Side-chain choices in a minibinder for an HNH domain-containing protein

A lysine stands out on the helical face of the target, an HNH domain-containing protein, offering both a long hydrocarbon stem and a charged tip. The starting binder, 66 residues long, lays two helices across this face.

Target sequence: MKNKFRDTHPKRTCLKKYANYGDYKPYLANDFFKRCGYTDCSDFWFGGTNNFHIDHFVPWKKYPSTSGLKTDYENLVYCCSYVNILKSDDETNYIDPCNVDFNNHFSRSGTGAITPNSPTAQYMYKKLKLFMQRYEIIWMLDELLAKMKRLAAAISDPKNSKLKTVLQVAHSELSVEMTSYLDYLRASQ

Starting binder sequence: SQPEEDDLEAFARFLEAAAESRRVRAASTSRSSPAVSRPLRAFAEVFDRLDDLFGALDRYERSDDD

In silico complex, binder last:
């Protein structure tokens, strides 16, 4: 069974010009829906927006300062630190998440593991270590949290009074799963 | 054919998947080198059965609100 890599394609919408590329971070967080451009993991799992990185898609240090790449909003990607550090100044074979629909190059397994489906995706998969289980576990935790929230809402709805006990049992079973997957996440980091 | 019977069937299938997920996880944890891939697959089955339960719940809520 396959899942889409992401639900919503990021788009760069900021029209402001800043001298310090760090000033773009709130706009990048908004344009990327607070998700990593390369892994689609929410910044929630990484300590929020302040702990996420700004990747220069084309590494500016390899080019003359007159290129403008350091502060060009169109060259910026919102991403988690693991991927940013691994990408570093490599520009060999990458796709820009705002310019290319990642669903055409990546999917997710039934357990949320990132799956590369093209030669460029395979290069990125290896170089950015997208095979790391943390990304699969985070996907599962996000899905689990959403389902637990939906169950809690259903339990509180008076229309479901006849089903309240069975819904509470389902919520309890998911709570056991949640604690186990949080332990897996700790072990994967 | 009452919506409640469909909900109870979906719930029973969810409980079976959840019990299997817990057994798989327990067997993996007690090994000297626990693997995560089997627990993850068993848990994905729990998600599928939970989605079935949500589908039955949605039909119950709508059909009884005439």
């Amino acid at each position: 069974m396959k899942n889409k890599f992401r639900d919503t394609h990021p788009k760069r919408t900021c029209l402001k010009k800043y001298a310090n590329y760090g000033d773009y971070k709130p706009y990048l967080a908004n344009d990327f829906f607070k998700r990593c451009g390369y892994t689609d993991c929410s910044d929630f799992w990484f300590g929020g927006t302040n702990n996420f990185h700004i990747d220069h898609f084309v590494p500016w240090k390899k080019y003359p300062s007159t290129s403008g790449l350091k502060t060009d909003y169109e060259n910026l990607v919102y991403c988690c630190s693991y991927v940013n550090i691994l990408k570093s100044d490599d520009e060999t074979n990458y796709i820009d998440p705002c310019n290319v629909d990642f669903n055409n190059h990546f999917s997710r397994s039934g357990t949320g593991a990132i799956t590369p489906n093209s030669p460029t995706a395979q290069y990125m998969y290896k170089k950015l270590k997208l095979f790391m289980q943390r990304y699969e576990i985070i996907w599962m935790l996000d899905e689990l949290l959403a389902k637990m929230k939906r169950l809690a809402a259903a339990i509180s709805d008076p229309k479901n009074s006849k089903l309240k006990t069975v819904l509470q049992v389902a919520h309890s079973e998911l709570s056991v799963e949640m604690t186990s997957y949080l332990d897996y996440l700790r072990a994967s980091q | 054919s009452q919506p409640e019977e469909d909900d109870l069937e979906a719930f029973a299938r969810f409980l079976e998947a959840a019990a299997e997920s817990r057994r798989v996880r327990a067997a993996s944890t007690s090994r000297s080198s626990p693997a995560v891939s089997r627990p993850l697959r068993a848990f994905a089955e729990v998600f599928d059965r939970l989605d079935d339960l949500f589908g039955a719940l949605d039909r119950y809520e709508r059909s009884d609100d005439d």

Every structure and outcome here is computed rather than measured, with each effect resting on how a predicted interface is rated. Each variant is made from the best design so far, called the parent, and compared with it.

On the binder's second helix, Phe54 rests against the target's Lys147, Arg150 and Leu151. Is phenylalanine 54 to leucine good or bad news for binding? The prediction is neutral, and the parent stays. Leucine keeps Arg150 and Leu151 but loses Lys147. Binder Leu53 picks up target Leu167, while binder Asp58 and Tyr60 lose their partners. A smaller hydrophobic side chain seems adequate here.

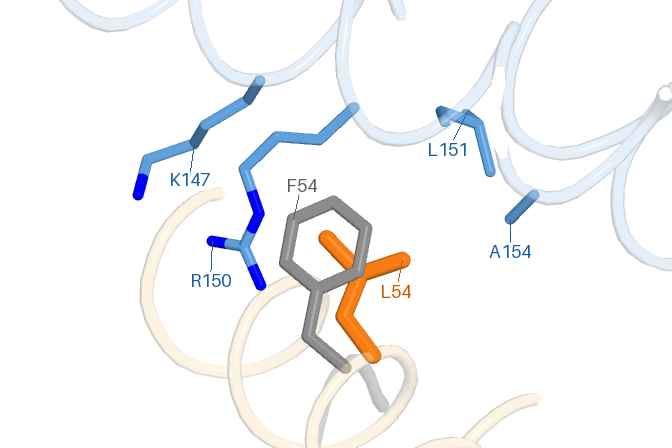
Phenylalanine 54 to leucine, with the old side chain in gray, the new one in orange, and target Lys147, Arg150, Leu151 and Ala154 in blue. In every panel, a dashed line is a polar contact in that particular model; some don't hold up in repeat predictions, and the text doesn't count them.

Near the binder's end, Asp65 forms a salt bridge with target Lys159. How does the aspartate 65 to leucine variant stack up against the parent? It is roughly level in predicted binding and is not kept. Leucine finds no lasting contact, which suggests that this peripheral charge pair contributes little.

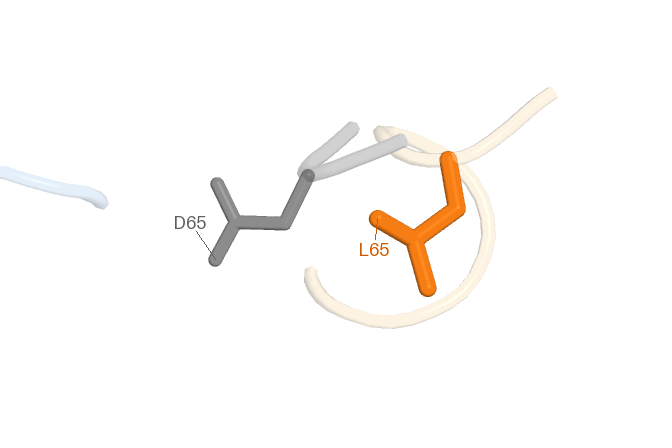
Aspartate 65 to leucine, with the old binder laid onto the new pose and no target residue close enough to draw.

Arg25, on the binder's first helix, pairs with target Glu177, hydrogen bonds to Ser180 and lies against Ser180 and Tyr184. What does arginine 25 to alanine do to binding? It weakens predicted binding, so arginine stays. Alanine only grazes Tyr184, and its methyl group is probably too short to cover this part of the target.

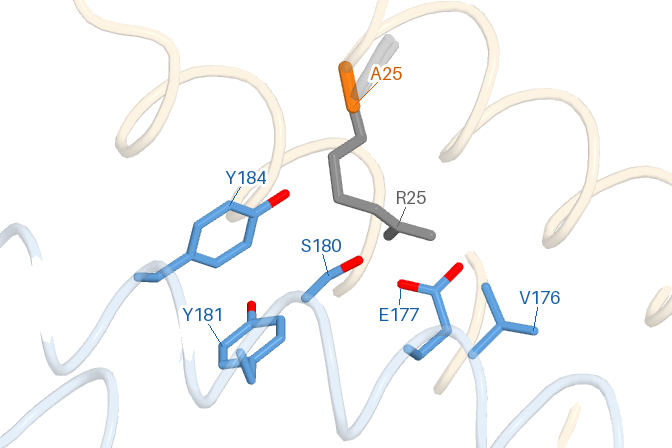
Arginine 25 to alanine, beside target Glu177, Ser180 and Tyr184.

Binder Phe14, in the first helix, sits against target Ala170, Glu173 and Leu174. Were the binder to carry phenylalanine 14 to tyrosine, how would it fare? It is expected to bind far worse than the parent and is dropped. No reliable pose emerges, so contacts cannot explain the loss. One possibility is that the site fits phenylalanine closely and cannot accommodate an added hydroxyl.

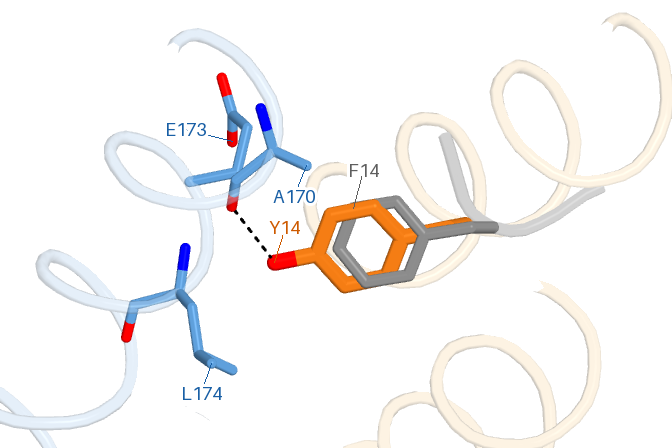
Phenylalanine 14 to tyrosine, with target Ala170, Glu173 and Leu174.

Leu53, on the binder's second helix, only brushes target Ala170. Would leucine 53 to tryptophan help or hurt the interaction? It is predicted to hurt badly, and leucine is retained. The variant cannot be placed on the target with confidence. The bulky indole may crowd the space between the helices, though there are no contacts to confirm this.

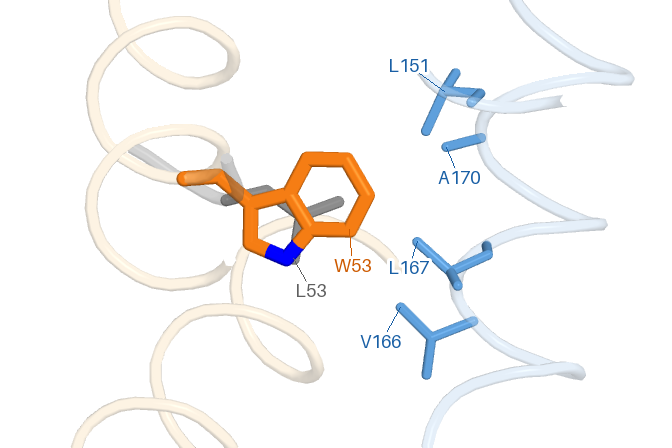
Leucine 53 to tryptophan, near target Leu151, Val166, Leu167 and Ala170.

Binder Phe14 still covers target Ala170, Glu173 and Leu174. Is phenylalanine 14 to isoleucine good or bad news? It is very bad news for predicted binding, and the parent stands. Again the pose is too uncertain to interpret. Since neither aromatic tyrosine nor hydrophobic isoleucine substitutes, the position seems to need a ring that is both flat and nonpolar.

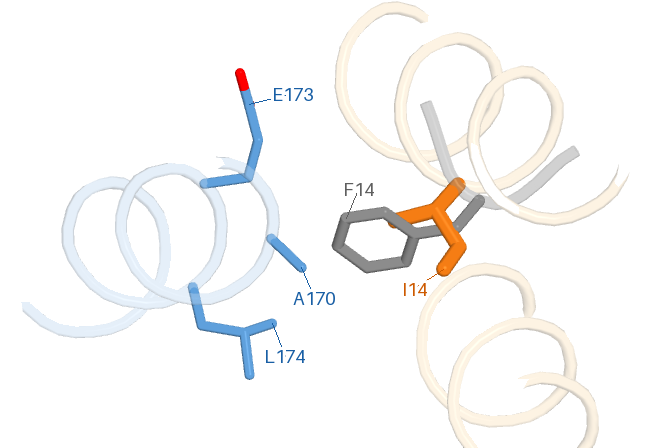
Phenylalanine 14 to isoleucine, with target Ala170, Glu173 and Leu174.

Midway along the binder's second helix, Phe47 touches target Met140, Glu143, Leu144 and Lys147. How does phenylalanine 47 to asparagine stack up against the parent? It is far ahead in predicted binding and becomes the new parent. Asparagine keeps Met140 and Leu144, leaves Glu143 and hydrogen bonds to Lys147. A compact amide may suit these charged surroundings better than a large ring.

The first helix also adjusts, which may contribute. Binder Phe11 trades target Val169 for Leu167, binder Leu15 reaches target Val169 and Glu173, and binder Asp7 and Ala18 lose their contacts.

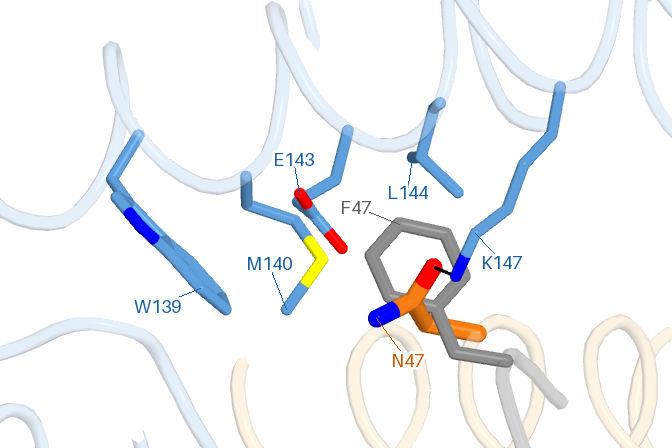
Phenylalanine 47 to asparagine, among target Met140, Glu143, Leu144 and Lys147.

In this parent, Asp7, early in the binder's first helix, has no stable partner. What does aspartate 7 to valine do to binding? It strengthens predicted binding and is carried forward with Asn47. Valine settles against target Leu163, a nonpolar surface that probably favors hydrocarbon over a carboxylate. Nearby, binder Phe11 exchanges target Leu167 for Val169 and Ala170, and binder Leu15 releases Val169.

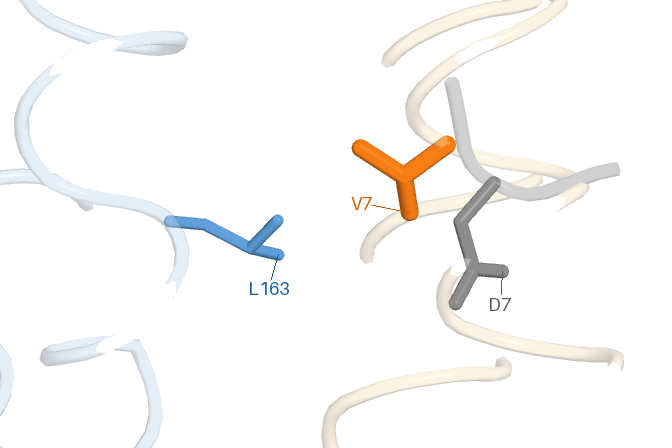
Aspartate 7 to valine, next to target Leu163.

Phe43, on the binder's second helix, now lies against target Glu177, Ser180, Tyr181 and Tyr184. Were the binder to carry phenylalanine 43 to leucine, how would it fare? Its expected binding is on par with the parent's, so phenylalanine remains. Leucine keeps Glu177 and Tyr181 and swaps the others for target Met140 and Leu144. Binder Arg25 gains a hydrogen bond to target Ser180, while binder Phe14 loses target Leu174. These exchanges appear to balance.

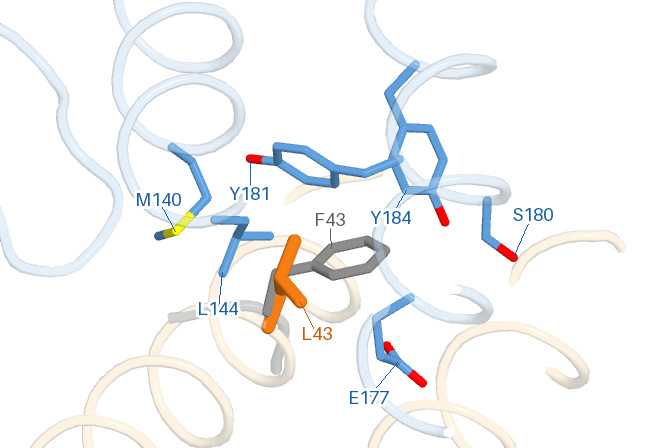
Phenylalanine 43 to leucine, among target Met140, Leu144, Glu177, Tyr181 and Tyr184.

On the binder's first helix, Phe11 covers target Val166, Val169 and Ala170. Would phenylalanine 11 to tyrosine help or hurt? Neither, by the prediction, and it is not adopted. Tyrosine touches the same residues, so its ring presumably does the same job with room to spare for the hydroxyl.

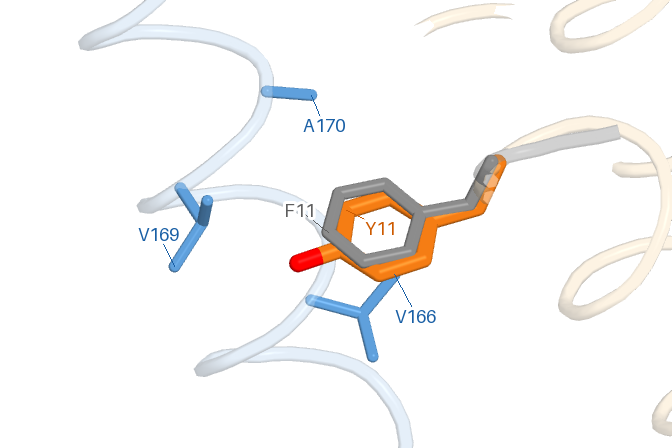
Phenylalanine 11 to tyrosine, with target Val166, Val169 and Ala170.

Binder Asp65 makes no lasting target contact in the current parent. Is aspartate 65 to glutamate good or bad news? It is neutral news for computed binding, and aspartate stays. The longer acid forms a salt bridge with target Lys159, but water probably competes well for charges at the edge of the interface.

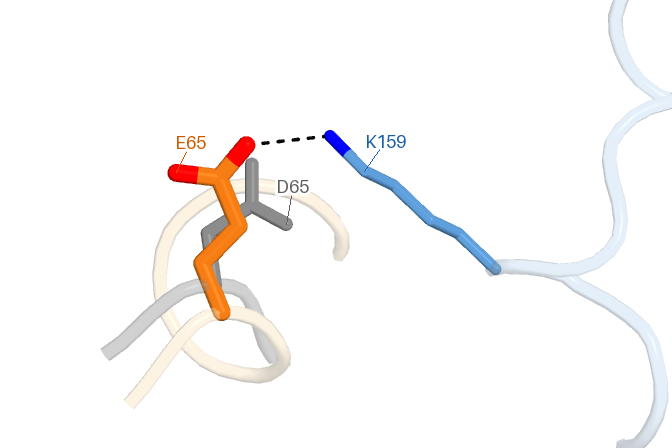
Aspartate 65 to glutamate, beside target Lys159.

At that same unengaged binder position, how does aspartate 65 to tryptophan compare with the parent? Modelled binding is about level, and the variant is set aside. The indole merely skims target Lys159, apparently burying too little surface to matter.

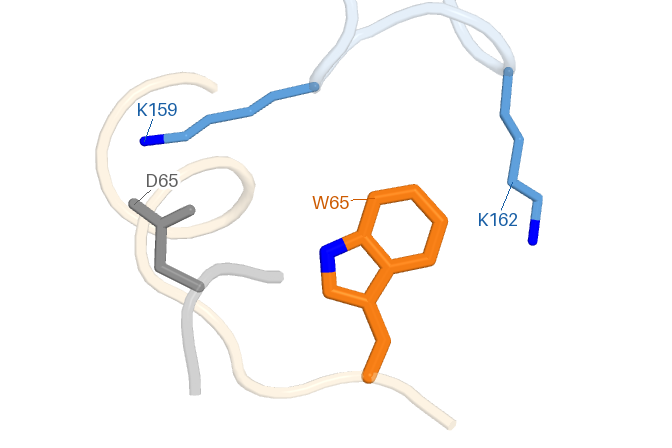
Aspartate 65 to tryptophan, with the old binder laid onto the new pose, near target Lys159 and Lys162.

Arg22, within the binder's first helix, forms a salt bridge with target Glu173. What does arginine 22 to proline do to binding? It weakens predicted binding and is discarded. Proline loses the bridge and only brushes target Tyr184. Binder Arg23 moves in on target Glu173, Val176 and Glu177, while binder Arg25 loses Glu177 and Ser180. Proline cannot donate a backbone hydrogen bond, so this reshuffling may reflect a distorted helix.

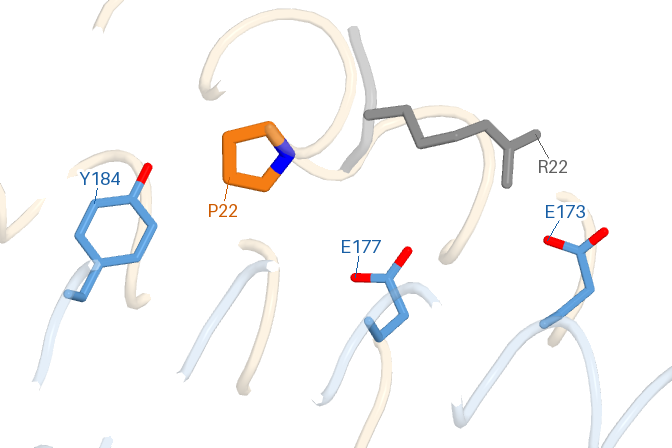
Arginine 22 to proline, with target Glu173, Glu177 and Tyr184.

In the parent, binder Arg25 pairs with target Glu177 and leans on Ser180 and Tyr184. Were the binder to carry arginine 25 to glutamate, how would it fare? It is predicted to bind about as well as the parent, which is retained. Glutamate lies against Tyr184 and hydrogen bonds to it, while binder Arg22 takes up Glu177. Given alanine's loss in an earlier parent, reaching Tyr184 may matter more here than positive charge.

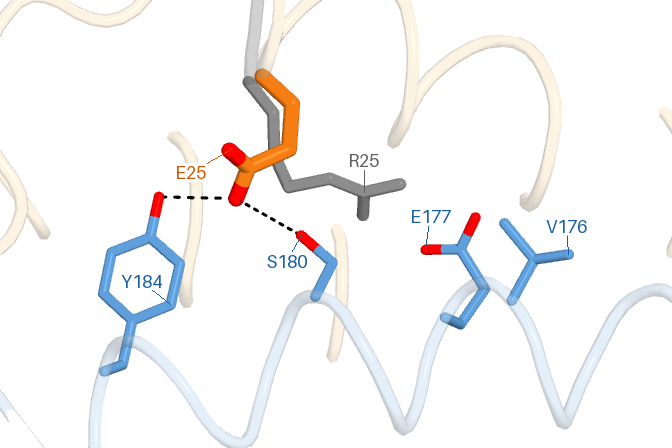
Arginine 25 to glutamate, beside target Glu177, Ser180 and Tyr184.

Late in the binder's second helix, Asp58 forms a salt bridge with target Arg150. Would aspartate 58 to tryptophan help or hurt? Neither, really: predicted binding holds steady, and aspartate stays. Tryptophan finds no consistent partner, suggesting that this bridge too is dispensable.

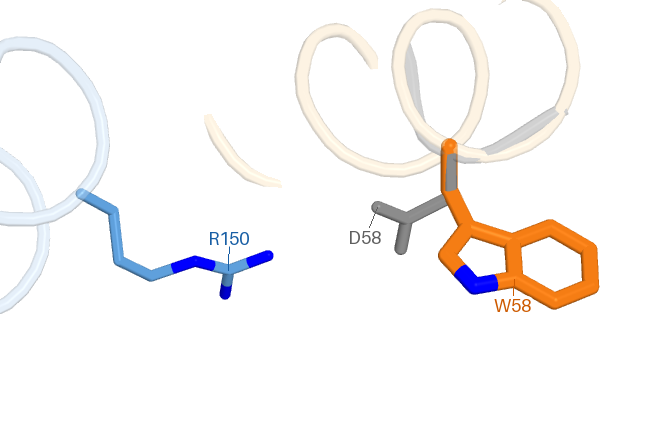
Aspartate 58 to tryptophan, near target Arg150.

Binder Phe43 still meets target Glu177, Ser180, Tyr181 and Tyr184. Is phenylalanine 43 to isoleucine good or bad news? The prediction is neutral, leaving the parent unchanged. Isoleucine touches target Leu144, Glu177 and Tyr181. Binder Leu40 picks up Tyr184, and binder Arg25 and Asn47 gain hydrogen bonds to target Ser180 and Glu143, respectively. As with leucine, the surroundings seem able to adapt to a smaller hydrophobic side chain.

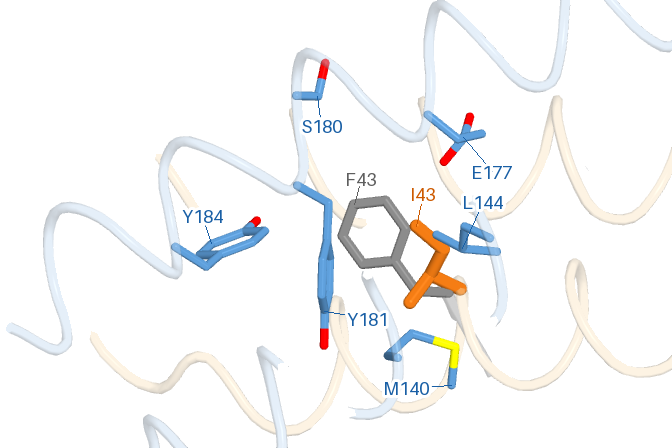
Phenylalanine 43 to isoleucine, among target Leu144, Glu177, Tyr181 and Tyr184.

The best design overall carries two replacements, phenylalanine 47 to asparagine and aspartate 7 to valine. Its interface is modelled with confidence, and it is predicted to bind far better than the start.

Final binder sequence: SQPEEDVLEAFARFLEAAAESRRVRAASTSRSSPAVSRPLRAFAEVNDRLDDLFGALDRYERSDDD

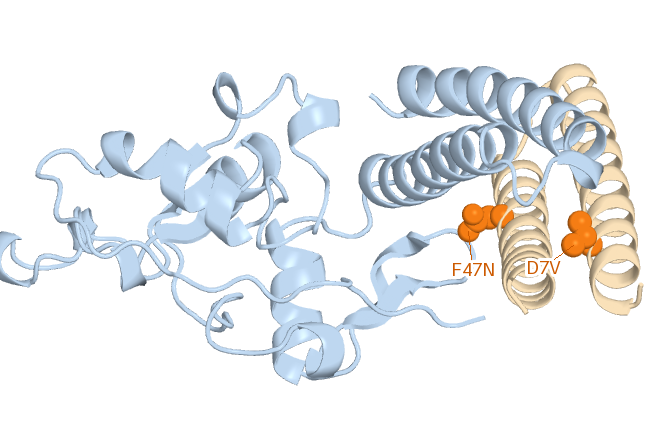
The whole final complex, with the target in pale blue, the binder in pale orange, and binder Val7 and Asn47 as orange spheres.

Against this target, the predictions favor a first helix with phenylalanine at binder position 14, over target Ala170, Glu173 and Leu174. They also favor a small hydrophobic residue such as valine at 7, facing target Leu163, and a side chain at 25 long enough to reach target Tyr184. Either phenylalanine or tyrosine serves at 11.

On the binder's second helix, they favor compact, polar asparagine at 47, where it can hydrogen bond to target Lys147. Binder positions 43 and 54 accept smaller hydrophobic residues, and the salt bridges from 58 and 65 appear optional. The binder replacements to avoid, by these predictions, are tyrosine or isoleucine at 14 and tryptophan at 53 above all, followed by proline at 22 and alanine at 25.